Nanobody substitutions against an ArsR family transcriptional regulator

The target is an ArsR family transcriptional regulator from Betaproteobacteria, possibly one domain of it: MHTNLPSHATDAAQVFERAAELFGLLSSPLRLRIVGELCRGELNVGQLQERIGATQSNMSQHLSVLYRAGVVARRRDGAQVHYRISHTGVSAICREVCIDIAIRDGLD

The starting nanobody, numbered sequentially like the target, is: EVQLQASGGGLVQAGGSLRLSCAASRSLLSFILMGWYRQAPGKQRELVASITKYGSTFYPDSVKGRFAISRDNAENTVYLQMNSLKPEDTAVYYCNTVNKDAKEFWGQGTQVTVSS

In silico complex, binder last:
Amino acid sequence: MHTNLPSHATDAAQVFERAAELFGLLSSPLRLRIVGELCRGELNVGQLQERIGATQSNMSQHLSVLYRAGVVARRRDGAQVHYRISHTGVSAICREVCIDIAIRDGLD
Amino acid sequence: EVQLQASGGGLVQAGGSLRLSCAASRSLLSFILMGWYRQAPGKQRELVASITKYGSTFYPDSVKGRFAISRDNAENTVYLQMNSLKPEDTAVYYCNTVNKDAKEFWGQGTQVTVSS
């Protein structure tokens, strides 16, 4: 029995592969904490270290993964490098989590 | 353990091209990122190309449009095509892979020298 696979089946497989890649990137506890802090706004490395408490080496490794995978962008401002979330899907997920936390914690 | 063997460096005149290769000792599909860095004397190592497991690429502005990263999963090899080379591209080039836990694996460097 011979069939030509339709291109939309191949396209659907690519969508799930890219989605799985995104969720894999977010599954690291440290990367998720970095994303959580950046959901509130752009931060430099020192501010991230202060808020998260990870070693500079470990922070740099996970920031490099996020940057190379397109989850965060960076810009130089003088001697400092600032990071911000640049991925639309991650930004949307982060907003929903931040709203939920604010409702639970910030409405005393 | 992961072993990475980089090759293809050499001496080339400005405006010329080189293609670097990085052979990995295990399937490239075991990594979330693969890439190339370079380090010139007295400078910090810097990323020049990156590719994700599923093919998304990234380039810094200094090489965008001149360098192209690719891979061949069947040969477990990552490539860097370098075109329109400039003297400031002179450096030792290192290949790198990263697993899901952000653990990095590094190859030995290959020297690229671009003469004016």

All structures and binding outcomes here are predictions from modeled interfaces, not measurements.

1. Predicted binding after S50Q and A102N is far weaker. In the starting design, S50 in CDR2 hydrogen-bonds to target R68, and A102 in CDR3 rests against target Q61 and H62. Both replacements are larger and may crowd these sites, but the variant has no reliable pose, and neither can be singled out. The start remains the working design.

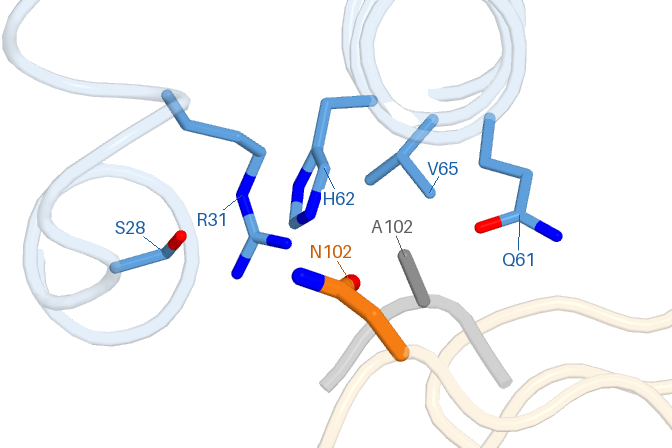
A102N is overlaid on the earlier pose near target Q61 and H62, with the old side chain gray, the new one orange and target residues blue. Throughout, dashed lines are the polar contacts of just the one model drawn; the discussion ignores those that don't recur across predictions.

2. L33K with S56Q is expected to impair binding severely. L33 in CDR1 lies against target V65 and R68, while S56 in CDR2 hydrogen-bonds to target R18. Lysine would bring positive charge to a site beside a valine and an arginine, a plausible mismatch, though no dependable placement emerges to show it. Both substitutions are dropped.

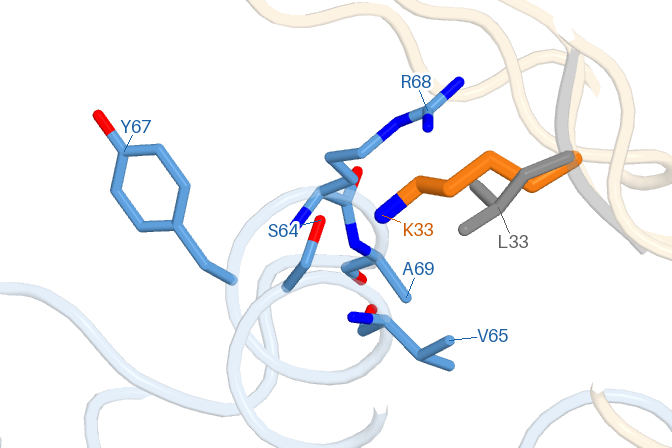
L33K is overlaid on the earlier pose near target V65 and R68.

3. The variant carrying G35L and F58N shows a large loss in computed affinity. G35 in CDR1 only grazes target R68, and the F58 ring in CDR2 meets target Y67. Leucine adds bulk near the arginine, while asparagine gives up aromatic packing. Either could be responsible, and the model cannot place the variant with confidence. Neither is kept.

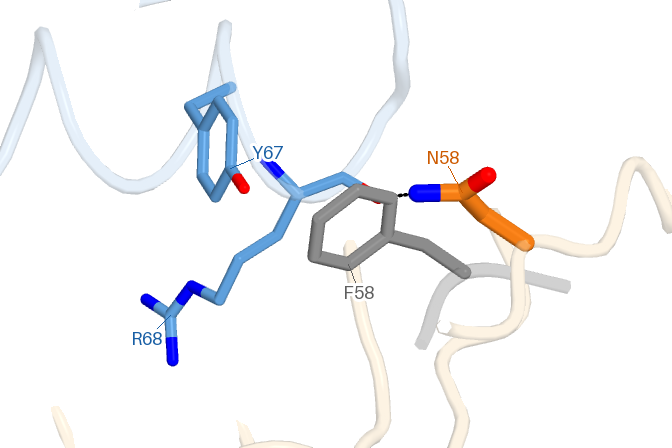
F58N is shown with target Y67 and R68.

4. Modeled binding after K100N is stronger. K100 in CDR3 hydrogen-bonds to target R31 through its backbone alone. Asparagine preserves that bond and adds side-chain hydrogen bonds to target S27 and R31. It also removes a positive charge near the arginine, which may be part of the benefit. This variant becomes the working design.

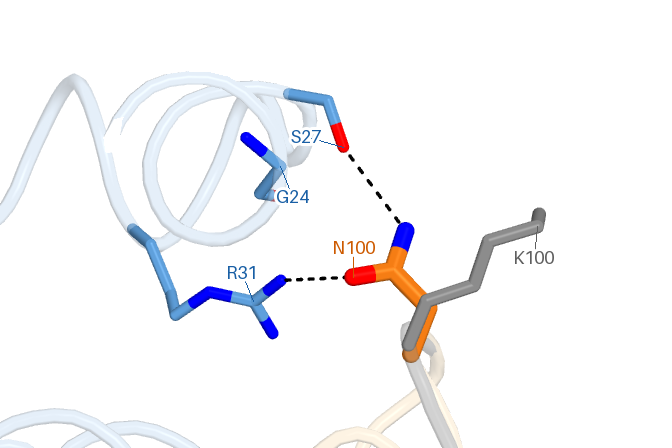
K100N is shown with target G24, S27 and R31.

5. Y54S is predicted to improve binding. The tyrosine in CDR2 leans on target E17 and E21. Serine instead sits against target R18 and E21, hydrogen-bonding to E21 through both hydroxyl and backbone, and the binder's K53 gains a backbone bond to the same glutamate. A smaller side chain apparently lets the loop settle against this helix. Y54S joins K100N in the working design.

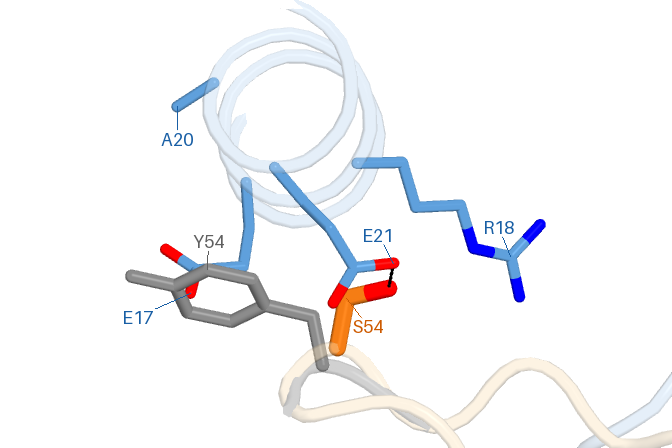
Y54S is shown with target E17, R18 and E21.

6. Combining L33I and A102V gives a loss in predicted affinity. Isoleucine retains the leucine's contacts with target V65 and R68, and valine adds target V65 to the alanine's contacts with Q61 and H62. However, the binder's N100 loses its hydrogen bonds to target R31. Branching close to the backbone may displace CDR3, though the substitutions' separate effects are unknown. Both are discarded.

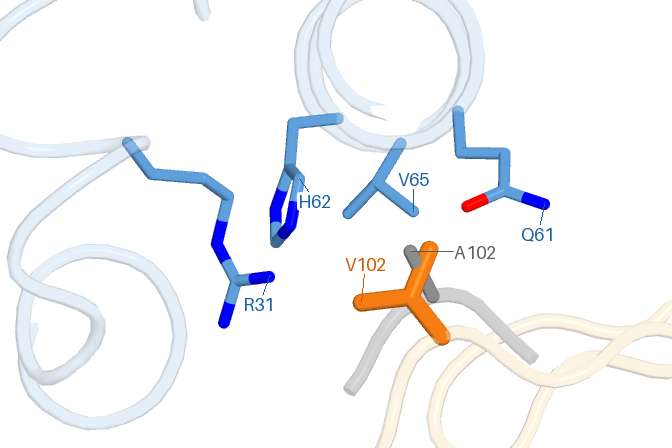
A102V is shown with target R31, Q61, H62 and V65.

7. Computed binding after M34E is about the same. The methionine in CDR1 makes only glancing contact with target R68, whereas the glutamate hydrogen-bonds to it through the backbone. No salt bridge appears, so the new charge seems to go unused. The working design keeps M34.

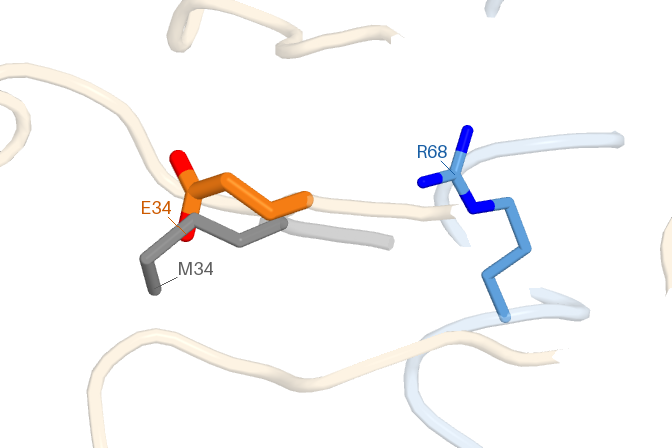
M34E is shown with target R68.

8. T52Y is predicted to weaken binding greatly. T52 in CDR2 hydrogen-bonds to target E21 and fits against E21 and A69. Tyrosine touches both but trades that bond for one to the A69 backbone. The binder's I32 and L33 lose target V65, S50 shifts its bond from the side chain of target R68 to the backbone, and F58 picks up target G70. The ring seems to lever the binder out of position, and T52 stays.

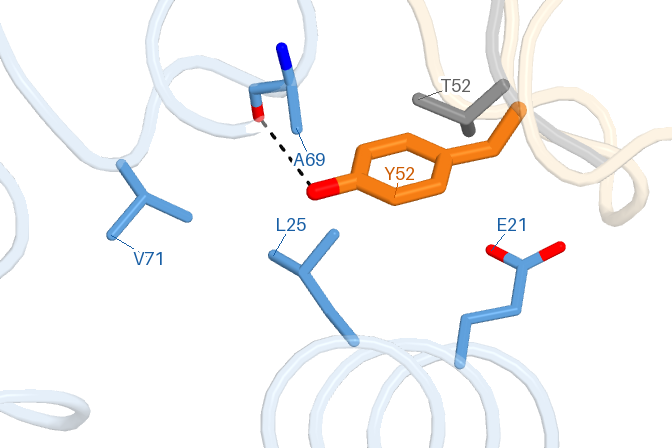
T52Y is shown with target E21 and A69.

9. Variant G35S shows a large drop in modeled affinity. Where glycine hardly reaches target R68, serine hydrogen-bonds to it, and the binder's E104 gains a salt bridge with it. Yet S50 again switches to the R68 backbone, and the binder's I32 loses target V65. The new bonds seem to come at the expense of a better arrangement around the arginine. Like the earlier G35L variant, this suggests there is little room here, and G35 is retained.

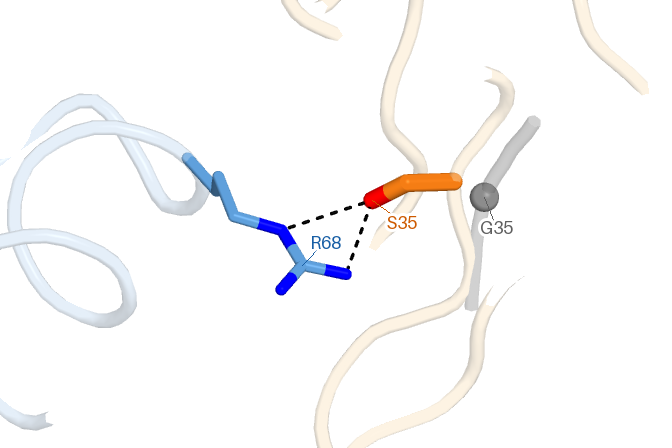
G35S is shown with target R68.

10. Predicted binding after L33F is far weaker. Phenylalanine keeps the leucine's contacts with target V65 and R68 and extends to target A69, while the binder's T52 loses its contact with A69. The larger ring may intrude on space that CDR2 needs, so L33 stays.

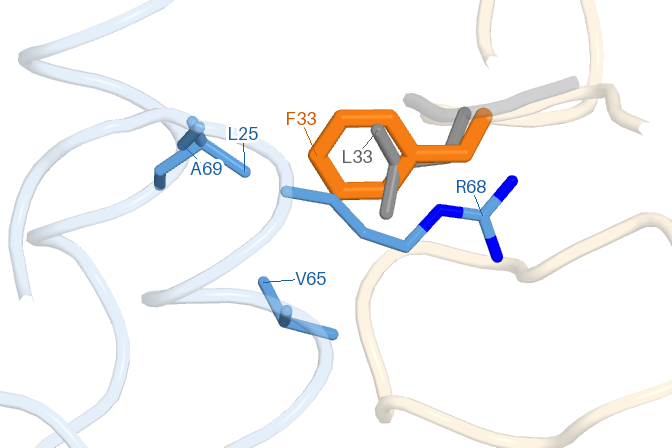
L33F is shown with target V65, R68 and A69.

11. K53R with F58M is expected to improve binding. Both lie in CDR2. Arginine keeps the lysine's backbone bond to target E21, and methionine extends the phenylalanine's packing from target Y67 to R68 as well. A flexible, nonpolar chain may suit that surface, but the gain cannot be assigned to either substitution alone. Both enter the working design.

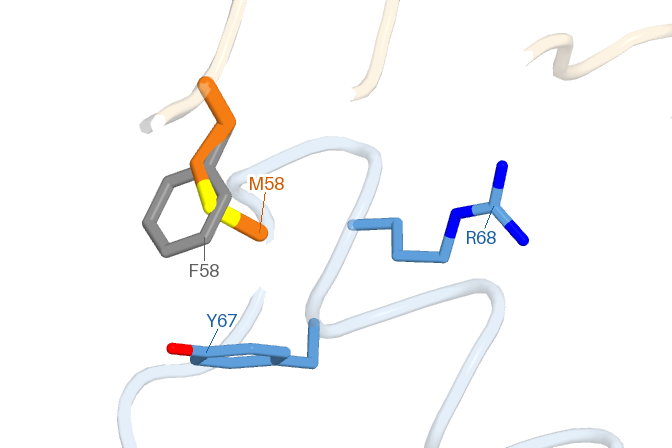
F58M is shown with target Y67 and R68.

12. Variant S50K suffers a large loss in computed affinity. Serine both touches and hydrogen-bonds to target R68, whereas the lysine variant yields no trustworthy pose. Like charges could repel, but the earlier result with neutral glutamine, though confounded by A102N, suggests that length matters too. S50 is retained.

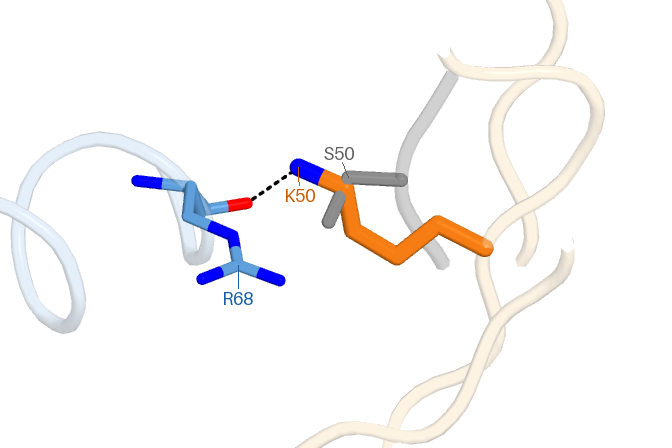
S50K is shown with target R68.

13. Modeled binding after S56G and N100L is about the same. The binder's S56 by now only brushes target R18 and E21, and glycine makes no lasting contact. Leucine gives up the asparagine's side-chain bonds to target S27, R31 and the G24 backbone, but rests on G24 and keeps the backbone bond to R31. The binder's I32 also gains target E21 and L25. Packing may offset the lost bonds, and both neutral residues at 100 avoid lysine's charge. Neither substitution is adopted.

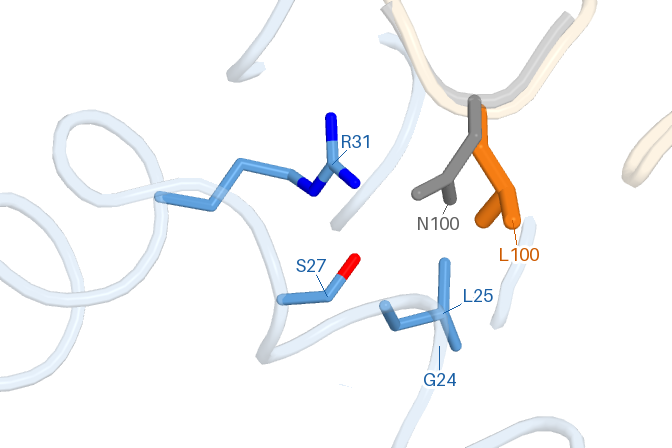
N100L is shown with target G24, S27 and R31.

14. M34E, now in the design containing R53 and M58, is predicted to make little difference to binding. A faint contact with target R68 again becomes a backbone hydrogen bond without a salt bridge. M34 remains.

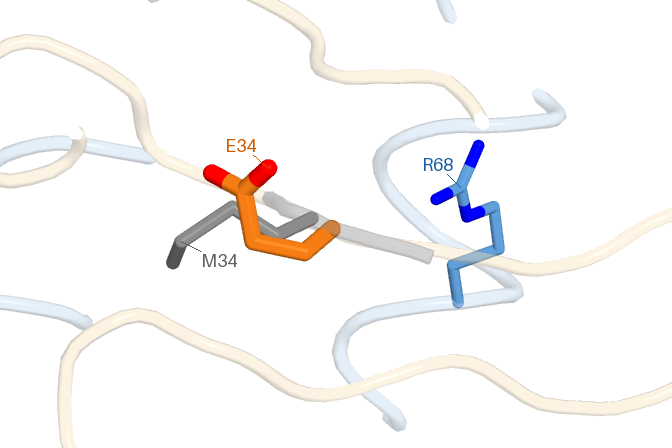
M34E is shown beside target R68.

15. The variant with L29Y and S54A shows essentially no change in predicted affinity. Position 29 in CDR1 has no persistent target contact with either side chain. Alanine at 54 loses the hydroxyl bond to target E21, but keeps the backbone bond and the packing on R18 and E21, and also touches E17. Small size therefore seems more important here than the hydroxyl. The working design is unchanged.

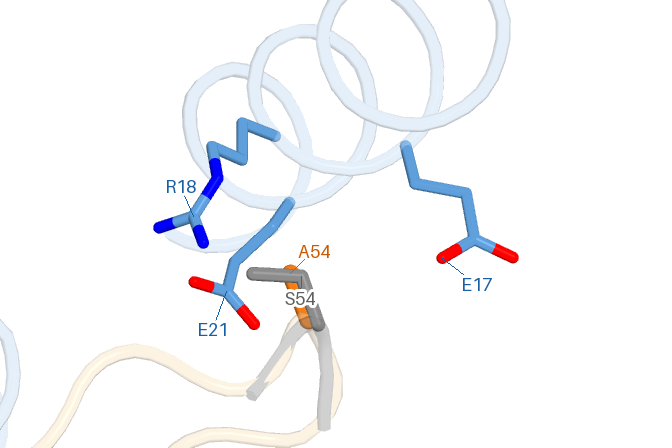
S54A is shown with target E17, R18 and E21.

16. Computed binding after L29N is about the same. Neither leucine nor asparagine engages the target consistently, which probably explains why polarity matters little at this position. L29 stays.

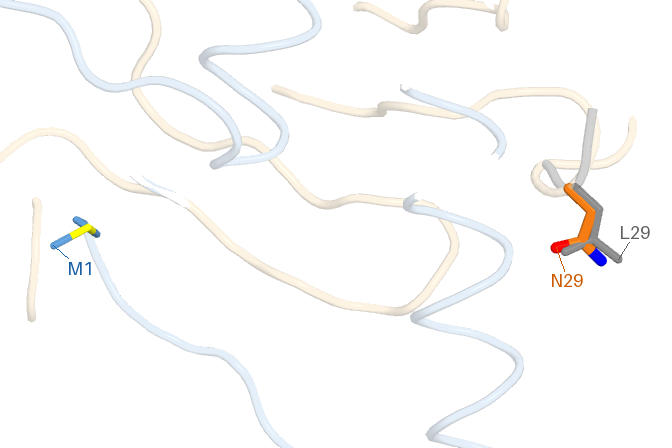
L29N is shown with target M1.

The best design overall carries K53R, Y54S, F58M and K100N. It is predicted to bind far better than the start, with moderate confidence in the modeled interface.

Its sequence is: EVQLQASGGGLVQAGGSLRLSCAASRSLLSFILMGWYRQAPGKQRELVASITRSGSTMYPDSVKGRFAISRDNAENTVYLQMNSLKPEDTAVYYCNTVNNDAKEFWGQGTQVTVSS

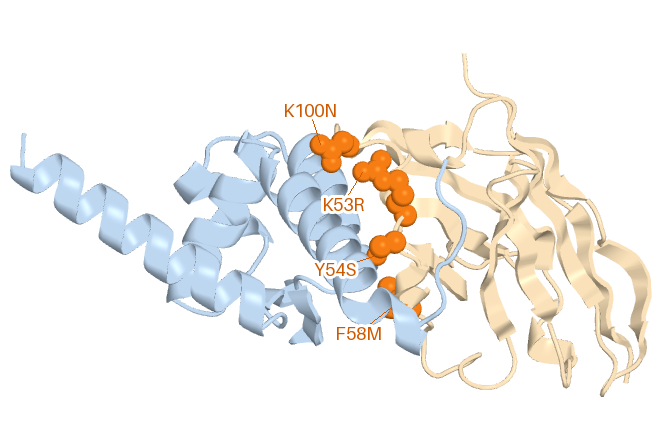
The final complex shows the target in pale blue, the binder in pale orange and the side chains that differ from the start as orange spheres.

The predictions favor a binder that closely surrounds target R68. Binder residues Y37, S50 and N96 hydrogen-bond to it, while L33, L47 and M58 pack against it. Position 50 appears to need a short polar side chain, 35 a glycine, and 33 a leucine, which shares target V65 with I32. A flexible nonpolar residue at 58 suits target Y67, with methionine favored in combination with R53.

At target E21, the predictions favor threonine at binder position 52 and a small residue at 54, with the backbones of 53 and 54 supplying hydrogen bonds. Near target S27 and R31, they favor an uncharged residue at 100, with alanine retained at 102 against target Q61 and H62. Positions 29 and 34 tolerate the substitutions tried. The changes to avoid are aromatic bulk at 33, 52 or 54, lysine beside the target's arginines, and new bonds to R68 that disturb the existing fit.